# Editing a nanobody against bacterial ferritin

The target is ferritin from Gammaproteobacteria: MIQKEMIAHLNKQLNLELFSSNLYLQMSVWCNNNKLLEGCKFFKQQSNEEMNHMYRLFDYLNDSDSTPRIGAIDAPPEHFPSFKDIIQFSYDHEKMISKRIHKISHYATEIQDYRTFHFLKWYVSEQYEEERMFKSILDRIELINSDMHGLYFIDQSLKEIRKV

The starting nanobody, numbered sequentially like the target, is: QVQLQESGGGLVQAGGSLRLSCAASGNTDGIMAMGWYRQAPGKEREFVAGILITLPEYADSVKGRFTISRDNAKNTVYLQMNSLKPEDTAVYYCAAKDFRGSVKYWGQGTQVTVSS

In silico complex, binder last:
Amino acid sequence: MIQKEMIAHLNKQLNLELFSSNLYLQMSVWCNNNKLLEGCKFFKQQSNEEMNHMYRLFDYLNDSDSTPRIGAIDAPPEHFPSFKDIIQFSYDHEKMISKRIHKISHYATEIQDYRTFHFLKWYVSEQYEEERMFKSILDRIELINSDMHGLYFIDQSLKEIRKV
Amino acid sequence: QVQLQESGGGLVQAGGSLRLSCAASGNTDGIMAMGWYRQAPGKEREFVAGILITLPEYADSVKGRFTISRDNAKNTVYLQMNSLKPEDTAVYYCAAKDFRGSVKYWGQGTQVTVSS
Repeated sequence: MIQKEMIAHLNKQLNLELFSSNLYLQMSVWCNNNKLLEGCKFFKQQSNEEMNHMYRLFDYLNDSDSTPRIGAIDAPPEHFPSFKDIIQFSYDHEKMISKRIHKISHYATEIQDYRTFHFLKWYVSEQYEEERMFKSILDRIELINSDMHGLYFIDQSLKEIRKV
Repeated sequence: QVQLQESGGGLVQAGGSLRLSCAASGNTDGIMAMGWYRQAPGKEREFVAGILITLPEYADSVKGRFTISRDNAKNTVYLQMNSLKPEDTAVYYCAAKDFRGSVKYWGQGTQVTVSS
């Protein structure tokens, strides 16, 4: 039996994961419009992964006799100045999500909700991988400089990251 | 509960510059966007500039003259206001929200007065 305040935290997180799915789907559109074909595929895949993160919370709430609630969610931004700005935004977005997951995990220990604490460990590990992935892409962008050849090289390199 | 504290307002000559600051404190983990609204006498409060994560957005009336930035370590946003006009005279309010529609938190406001 999950406490009311924890249910509220988990529902807010569920809707944030859904926002993240929409965000990455919109970034996929941006990549396509800018002829970054592998970026388009990469962000579409990322959108699907965030949807699965949302469903994992959805299923946990249902399985705990709690009610998942789908709320109002802002449209994601459509316009970015560059591919570097998309990656920087994604990295900082994932860092914000990580901070939220850590705080919900801490709250779970404070109220002795060890089932929720255990459940959230998957998200803690997942967020480490998400942050590392976007940081590595950002680091590659910084190394290569953003002319047209460098941008094409970065786009092609996304094939390897997607397979991991 | 989030508290927003503005600073940096004042009186400046037309064509001058001013820098506003807004520090957020309290439980800030859910804040995705911070920004500025303004209200001139007899007018409704209007959007000026905002920053969502790293992405800035500006009202058309200030685009090219104002720059918003964010210091994530300090939970602080800044509004650099250049080429100020008398029409920019207003009370400037800091605003913050999460990923859901409406502004959740407002500052108390800081007066900006641009003399001709």

All structures and binding effects here are model predictions, and experiments might show something different.

## The hydrophobic contacts of CDR2 and CDR3

What does Leu52His/Phe99Trp do to the starting design? Binder Leu52 rests against target Pro77 and Phe89. Binder Phe99 lies against target Asn15, Leu16, Phe19 and Ile73, and its backbone hydrogen-bonds to that of target Asp74.

Prediction: The mutant ranks far worse, so the starting design remains the parent, the design on which the next edits are made. No reliable binding position emerges. Either a more polar residue at 52 or a larger ring at 99 could be responsible.

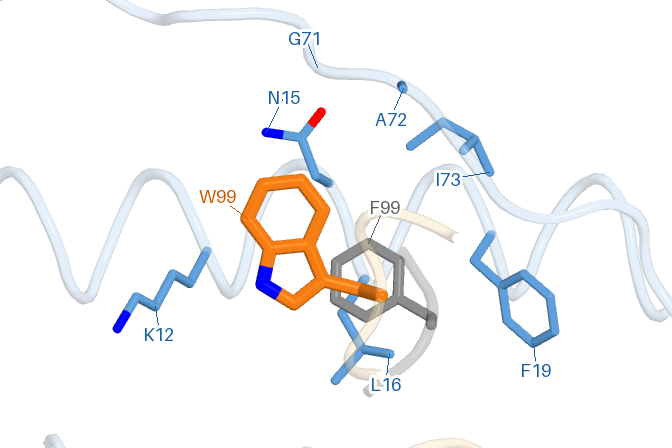
Phe99Trp, with the old side chain in gray, the new one in orange and target residues, including Asn15, Leu16 and Phe19, in blue. These views use one predicted model apiece and draw its polar contacts as dashes; a bond that most other predictions lack is treated as absent in the text.

How does Phe99Trp fare alone, enlarging the ring beside target Leu16 and Phe19 while binder Leu52 stays?

Prediction: Predicted binding is weaker, and the edit is dropped. The complex is again too uncertain for contacts to be read, but the indole may be too bulky for this site. The milder loss suggests that Leu52His did harm of its own.

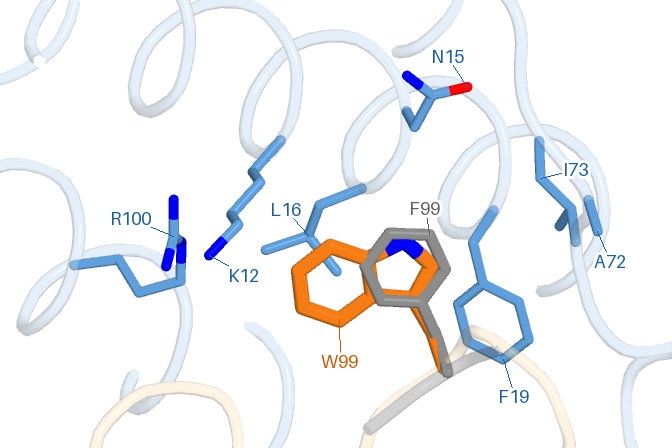
Phe99Trp beside target Asn15, Leu16, Phe19 and Ile73.

## CDR1 and CDR2 along the target's Gln88–Lys103 stretch

What follows from Asp29Trp/Leu55Val? Binder Asp29, in CDR1, forms a salt bridge with target Lys103, while binder Leu55 touches target Pro77, Phe80 and Phe89.

Prediction: Computed binding goes down sharply, and the parent stays. The nanobody cannot be placed with confidence. Tryptophan removes a charge partner for the lysine and valine shortens a hydrophobic side chain, so either may contribute.

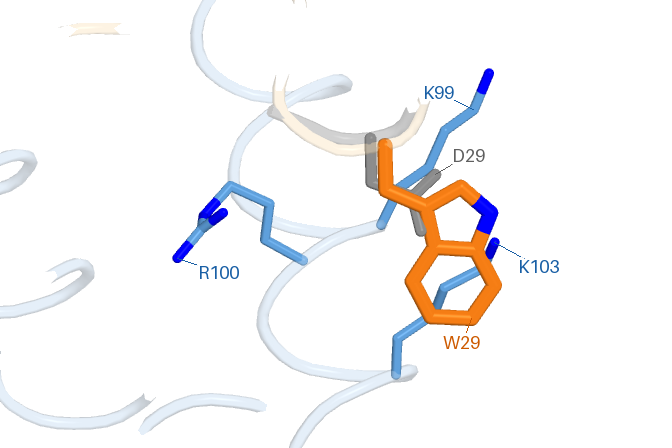
Asp29Trp, overlaid on the parent's pose, near target Lys99, Arg100 and Lys103.

Where does Thr54Ser/Val103Glu rank? Binder Thr54 sits against target Asp92, and binder Val103, in CDR3, has no lasting contact with ferritin.

Prediction: It ranks better and becomes the parent. Ser54 only grazes target Gln88, Phe89 and Asp92, and Glu103 makes no steady contact either. Elsewhere, binder Asp98 gains a salt bridge to target Lys12, and binder Phe99 and Arg100 settle against that lysine. Glu103 may influence CDR3 indirectly, but neither edit can be credited alone.

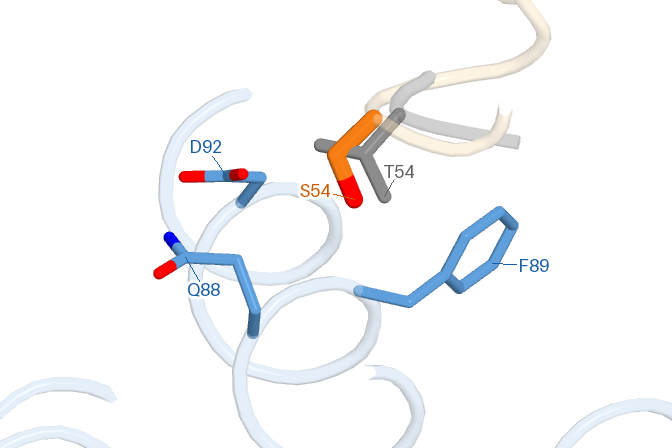
Thr54Ser with target Gln88, Phe89 and Asp92.

## CDR3 at the target's Lys12–Phe19 stretch

What does Phe99Trp do in this new parent? Binder Phe99 now touches target Lys12 as well as Asn15, Leu16, Phe19 and Ile73, and keeps its backbone bond to Asp74.

Prediction: The modelled interaction gets much weaker, so Phe99 stays. The mutant has no well-defined placement. The added contacts around target Lys12 apparently do not make the site more accepting of a larger ring.

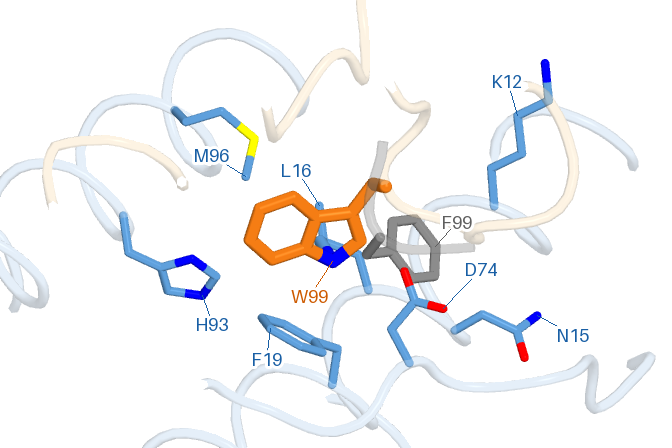
Phe99Trp among target Lys12, Asn15, Leu16, Phe19 and Asp74.

And Phe99Trp/Arg100Thr? Along with the same ring change, this replaces binder Arg100, which lies against target Lys12 and brings like charges together.

Prediction: This mutant ranks far worse and is set aside. Trp99 touches target Lys12, Asn15 and Leu16 but loses Phe19, Ile73 and the backbone bond to Asp74. Thr100 merely brushes target Lys12 and Ala72. Binder Ile53 gains contact with target His93, but binder Asp98 loses its bridge to Lys12 and binder Gly101 its backbone bond to Asp74. The larger ring plausibly displaces the loop, although Thr100 may share the blame.

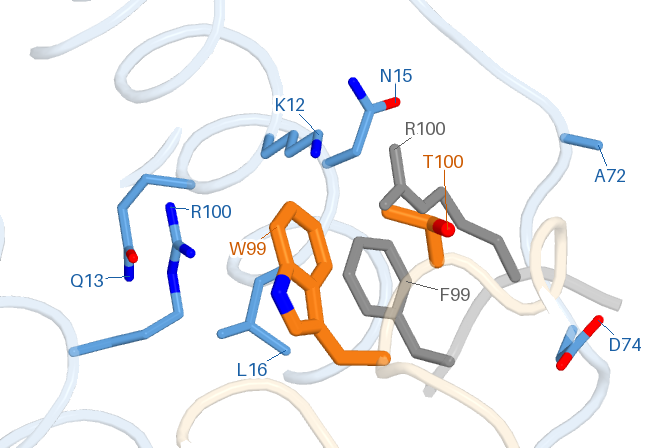
Phe99Trp/Arg100Thr with target Lys12, Asn15, Leu16, Ala72 and Asp74.

What is the effect of Leu55Ile/Phe99Gly? In this parent, binder Leu55 meets target Phe80 and Phe89, and binder Phe99 covers the patch around target Leu16 and Phe19.

Prediction: Predicted binding is far weaker, and neither edit is kept. No dependable complex is obtained. Glycine removes the ring and loosens the backbone, a likely cost, though the altered branching at 55 cannot be judged separately.

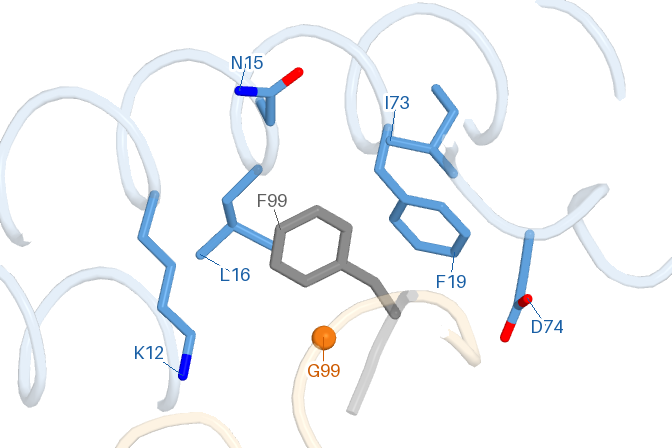
Phe99Gly, overlaid on the parent's pose, with target Asn15, Leu16, Phe19 and Ile73.

## The patch around target Phe89, and its CDR3 neighbours

How does the current parent respond to Leu52His/Phe99Trp? Binder Leu52 still contacts target Pro77 and Phe89, and binder Phe99 still spans target Lys12, Asn15, Leu16, Phe19 and Ile73.

Prediction: Computed binding goes down steeply, as it did for the starting design, and the parent is unchanged. The binding position is unresolved. Both edits probably disturb hydrophobic packing in ways that Ser54 and Glu103 cannot offset.

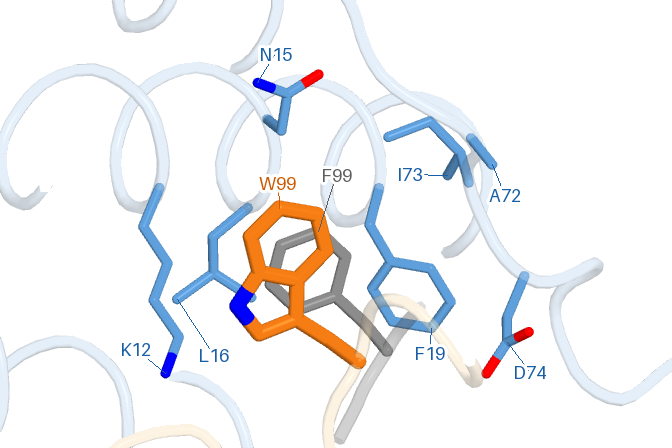
Phe99Trp near target Lys12, Leu16, Phe19, Ile73 and Asp74.

What happens with Ile53Lys/Ser54Lys? Binder Ile53 leans on target Phe89 and the acidic Asp92, while binder Ser54 lightly touches both, along with Gln88.

Prediction: The pair ranks far worse and is discarded, with no trustworthy contacts to inspect. Lysine could in principle pair with Asp92, but losing isoleucine's packing and putting adjacent charges beside an aromatic ring may cost more.

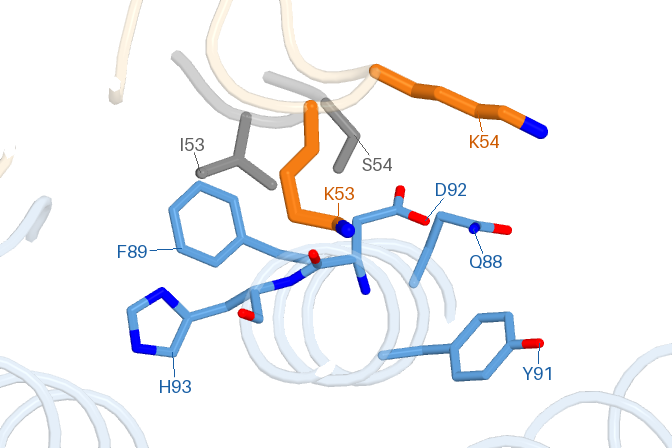
Ile53Lys/Ser54Lys, overlaid on the parent's pose, beside target Gln88, Phe89, Asp92 and His93.

How does Ser54Thr/Arg100Gln compare? It restores threonine where binder Ser54 skims target Gln88, Phe89 and Asp92, and puts a neutral amide where binder Arg100 meets target Lys12.

Prediction: The modelled interaction gets stronger, and both edits carry forward. Thr54 rests on target Asp92 again, and Gln100 hydrogen-bonds to target Lys12 and the backbone of Ala72. Binder Asp29 gains a backbone hydrogen bond to the target's own Arg100, and binder Ile53 reaches target His93, while binder Phe99 loses contact with target Ile73. Trading charge repulsion for hydrogen bonding is a plausible reason, though Thr54 may also help.

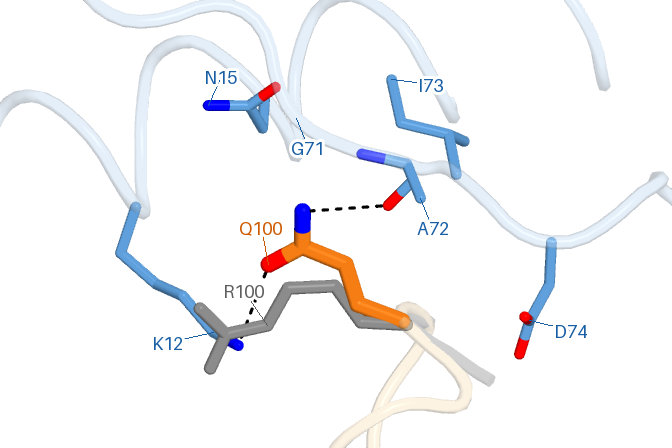
Binder edit Arg100Gln with target Lys12, Ala72, Ile73 and Asp74.

## CDR1 and CDR3 near the target's basic residues

What comes of Ile31Phe/Phe99Met? Binder Ile31, in CDR1, only just reaches target Arg100. Binder Phe99 contacts target Lys12, Asn15, Leu16 and Phe19, with its backbone bonded to Asp74.

Prediction: These edits are predicted to weaken binding greatly, and the parent stands. The mutant's placement is uncertain. Flexible methionine may be a poor substitute for a flat ring, and Phe31 may crowd its surroundings, but the effects cannot be separated.

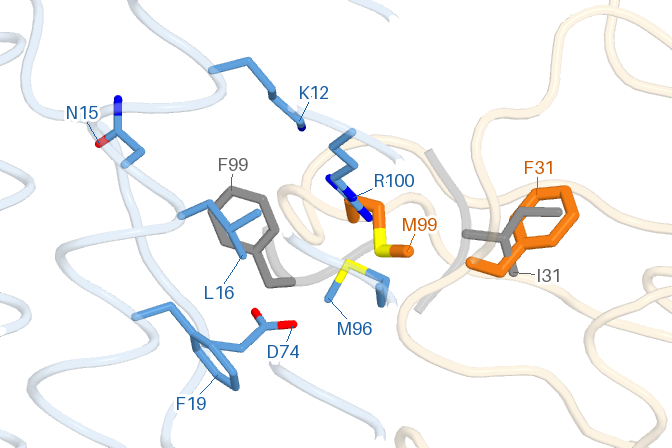
Ile31Phe/Phe99Met, overlaid on the parent's pose, with target Leu16, Phe19, Met96 and Arg100.

What does Asp29Glu change? Binder Asp29 lies against target Lys103, forms a salt bridge with it, and makes a backbone hydrogen bond to target Arg100.

Prediction: Computed binding goes up, making this mutant the parent. Glu29 keeps the same contacts, while binder Gln100 loses its hydrogen bond to target Lys12. The contacts do not explain the gain, although the longer side chain might reach Lys103 more comfortably.

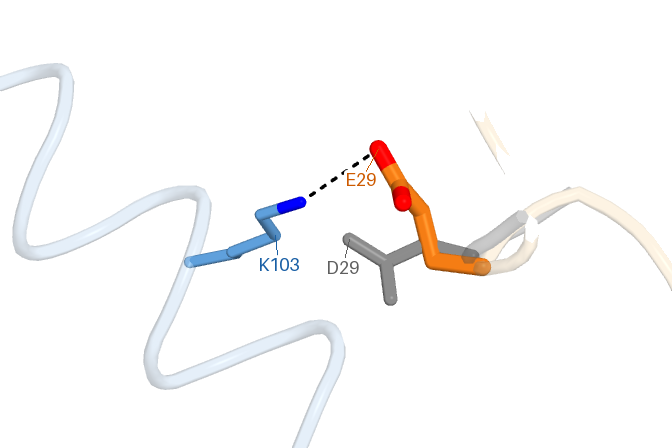
Asp29Glu beside target Lys103.

How does Leu52Gly/Asp98Gln fare? Binder Leu52 sits on target Pro77 and Phe89, and binder Asp98 now forms salt bridges with target Lys12 and Arg100.

Prediction: Predicted binding is much weaker, so both edits are dropped. No convincing arrangement of the complex appears. Glycine gives up hydrophobic packing and glutamine gives up the charge needed for salt bridges, and either loss could matter.

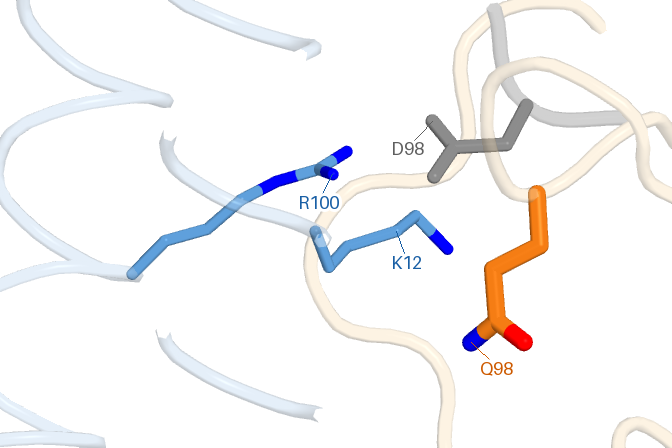
Asp98Gln, overlaid on the parent's pose, with target Lys12 and Arg100.

What about Glu29Asp/Gln100Tyr? Binder Glu29 engages target Arg100 and Lys103. Binder Gln100 nestles against target Ala72 and Ile73 and hydrogen-bonds to the Ala72 backbone.

Prediction: The mutant ranks far worse and is not kept. Its contacts cannot be assigned reliably. Returning to Asp29 undoes a gain, but the previous parent had a defined interface with Asp29 and differs from this mutant only at 100. Tyrosine therefore probably adds harm, perhaps through its bulk.

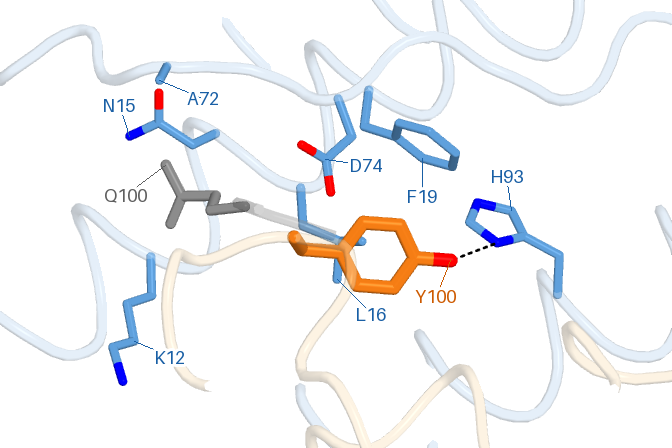
Gln100Tyr near target Lys12, Asn15, Ala72 and Asp74.

## CDR2 packing and CDR3 salt bridges

What results from Leu52Pro/Asp98Met? Binder Leu52 touches target Pro77 and Phe89, and binder Asp98 pairs with target Lys12 and Arg100.

Prediction: The modelled interaction gets far weaker, leaving the parent in place. The nanobody finds no clear position on ferritin. Proline may distort CDR2, and methionine cannot form salt bridges, but their shares of the loss are unknown.

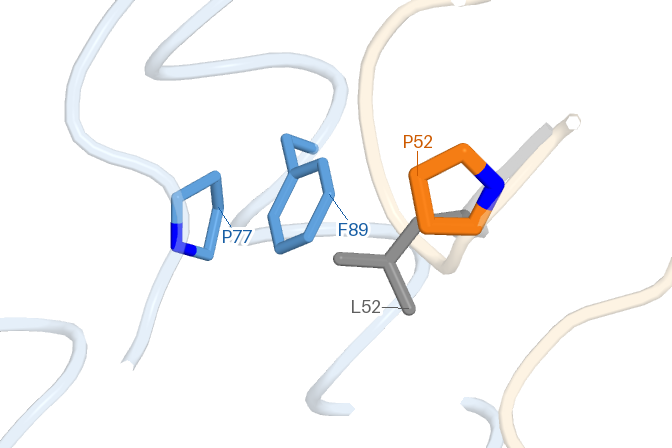
Leu52Pro, overlaid on the parent's pose, with target Pro77 and Phe89.

Where does Thr54Gln/Lys97Arg land? Binder Thr54 rests against target Asp92, and binder Lys97 forms a salt bridge with target Asp74.

Prediction: It ranks worse, and the parent is retained. Gln54 makes only glancing contact with Asp92, Arg97 keeps the bridge to Asp74, and binder Gln100 regains its hydrogen bond to target Lys12. The contacts explain little, since similarly light contact by Ser54 accompanied an earlier gain. The larger side chains may simply fit less well.

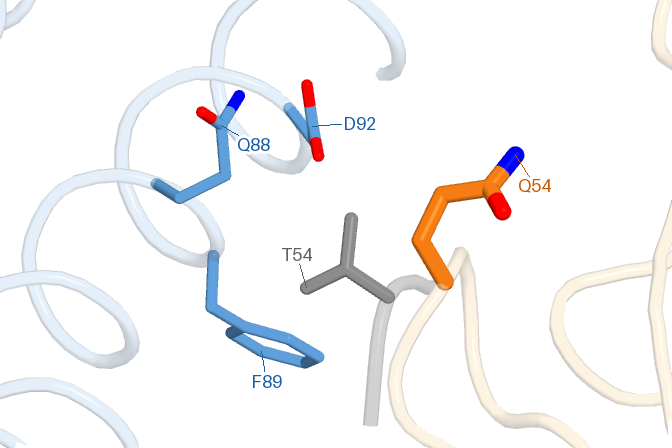
Thr54Gln with target Gln88, Phe89 and Asp92.

## The whole interface

The best design carries Asp29Glu/Arg100Gln/Val103Glu, with position 54 back at its original threonine. It ranks far better than the start, and its interface is predicted with confidence.

Its sequence is: QVQLQESGGGLVQAGGSLRLSCAASGNTEGIMAMGWYRQAPGKEREFVAGILITLPEYADSVKGRFTISRDNAKNTVYLQMNSLKPEDTAVYYCAAKDFQGSEKYWGQGTQVTVSS

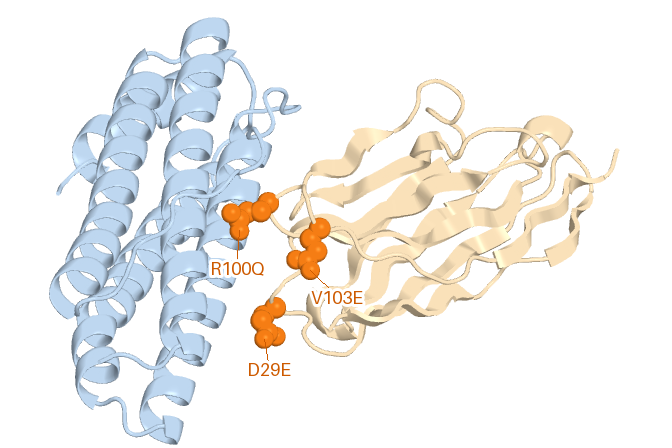
The final complex, with ferritin in pale blue, the nanobody in pale orange and the side chains changed by Asp29Glu/Arg100Gln/Val103Glu as orange spheres.

The predictions favor a binder that covers two largely hydrophobic patches. In CDR3, they favor phenylalanine at 99 against target Leu16, Phe19 and Ile73, with the backbones of binder Phe99 and Gly101 bonded to target Asp74. In CDR2, they favor keeping the aliphatic Leu52, Ile53 and Leu55 around target Phe89, with a small threonine or serine at 54 beside target Asp92.

Around those patches, the favored design matches the target's charges: binder Glu29 with target Lys103, binder Asp98 with target Lys12 and Arg100, and binder Lys97 with target Asp74. It also has a neutral glutamine at binder position 100, bonded to the backbone of target Ala72. Of the retained edits, only Asp29Glu improves the ranking on its own. Gln100 and Glu103 each arrived with another edit, and Glu103 has no steady target contact.

The predictions argue most directly against tryptophan at binder position 99, and also against tyrosine at 100. Paired edits suggest, with less certainty about each position, avoiding loss of the ring at 99, histidine, glycine or proline at 52, lysines at 53 and 54, and removal of the negative charge at 29 or 98.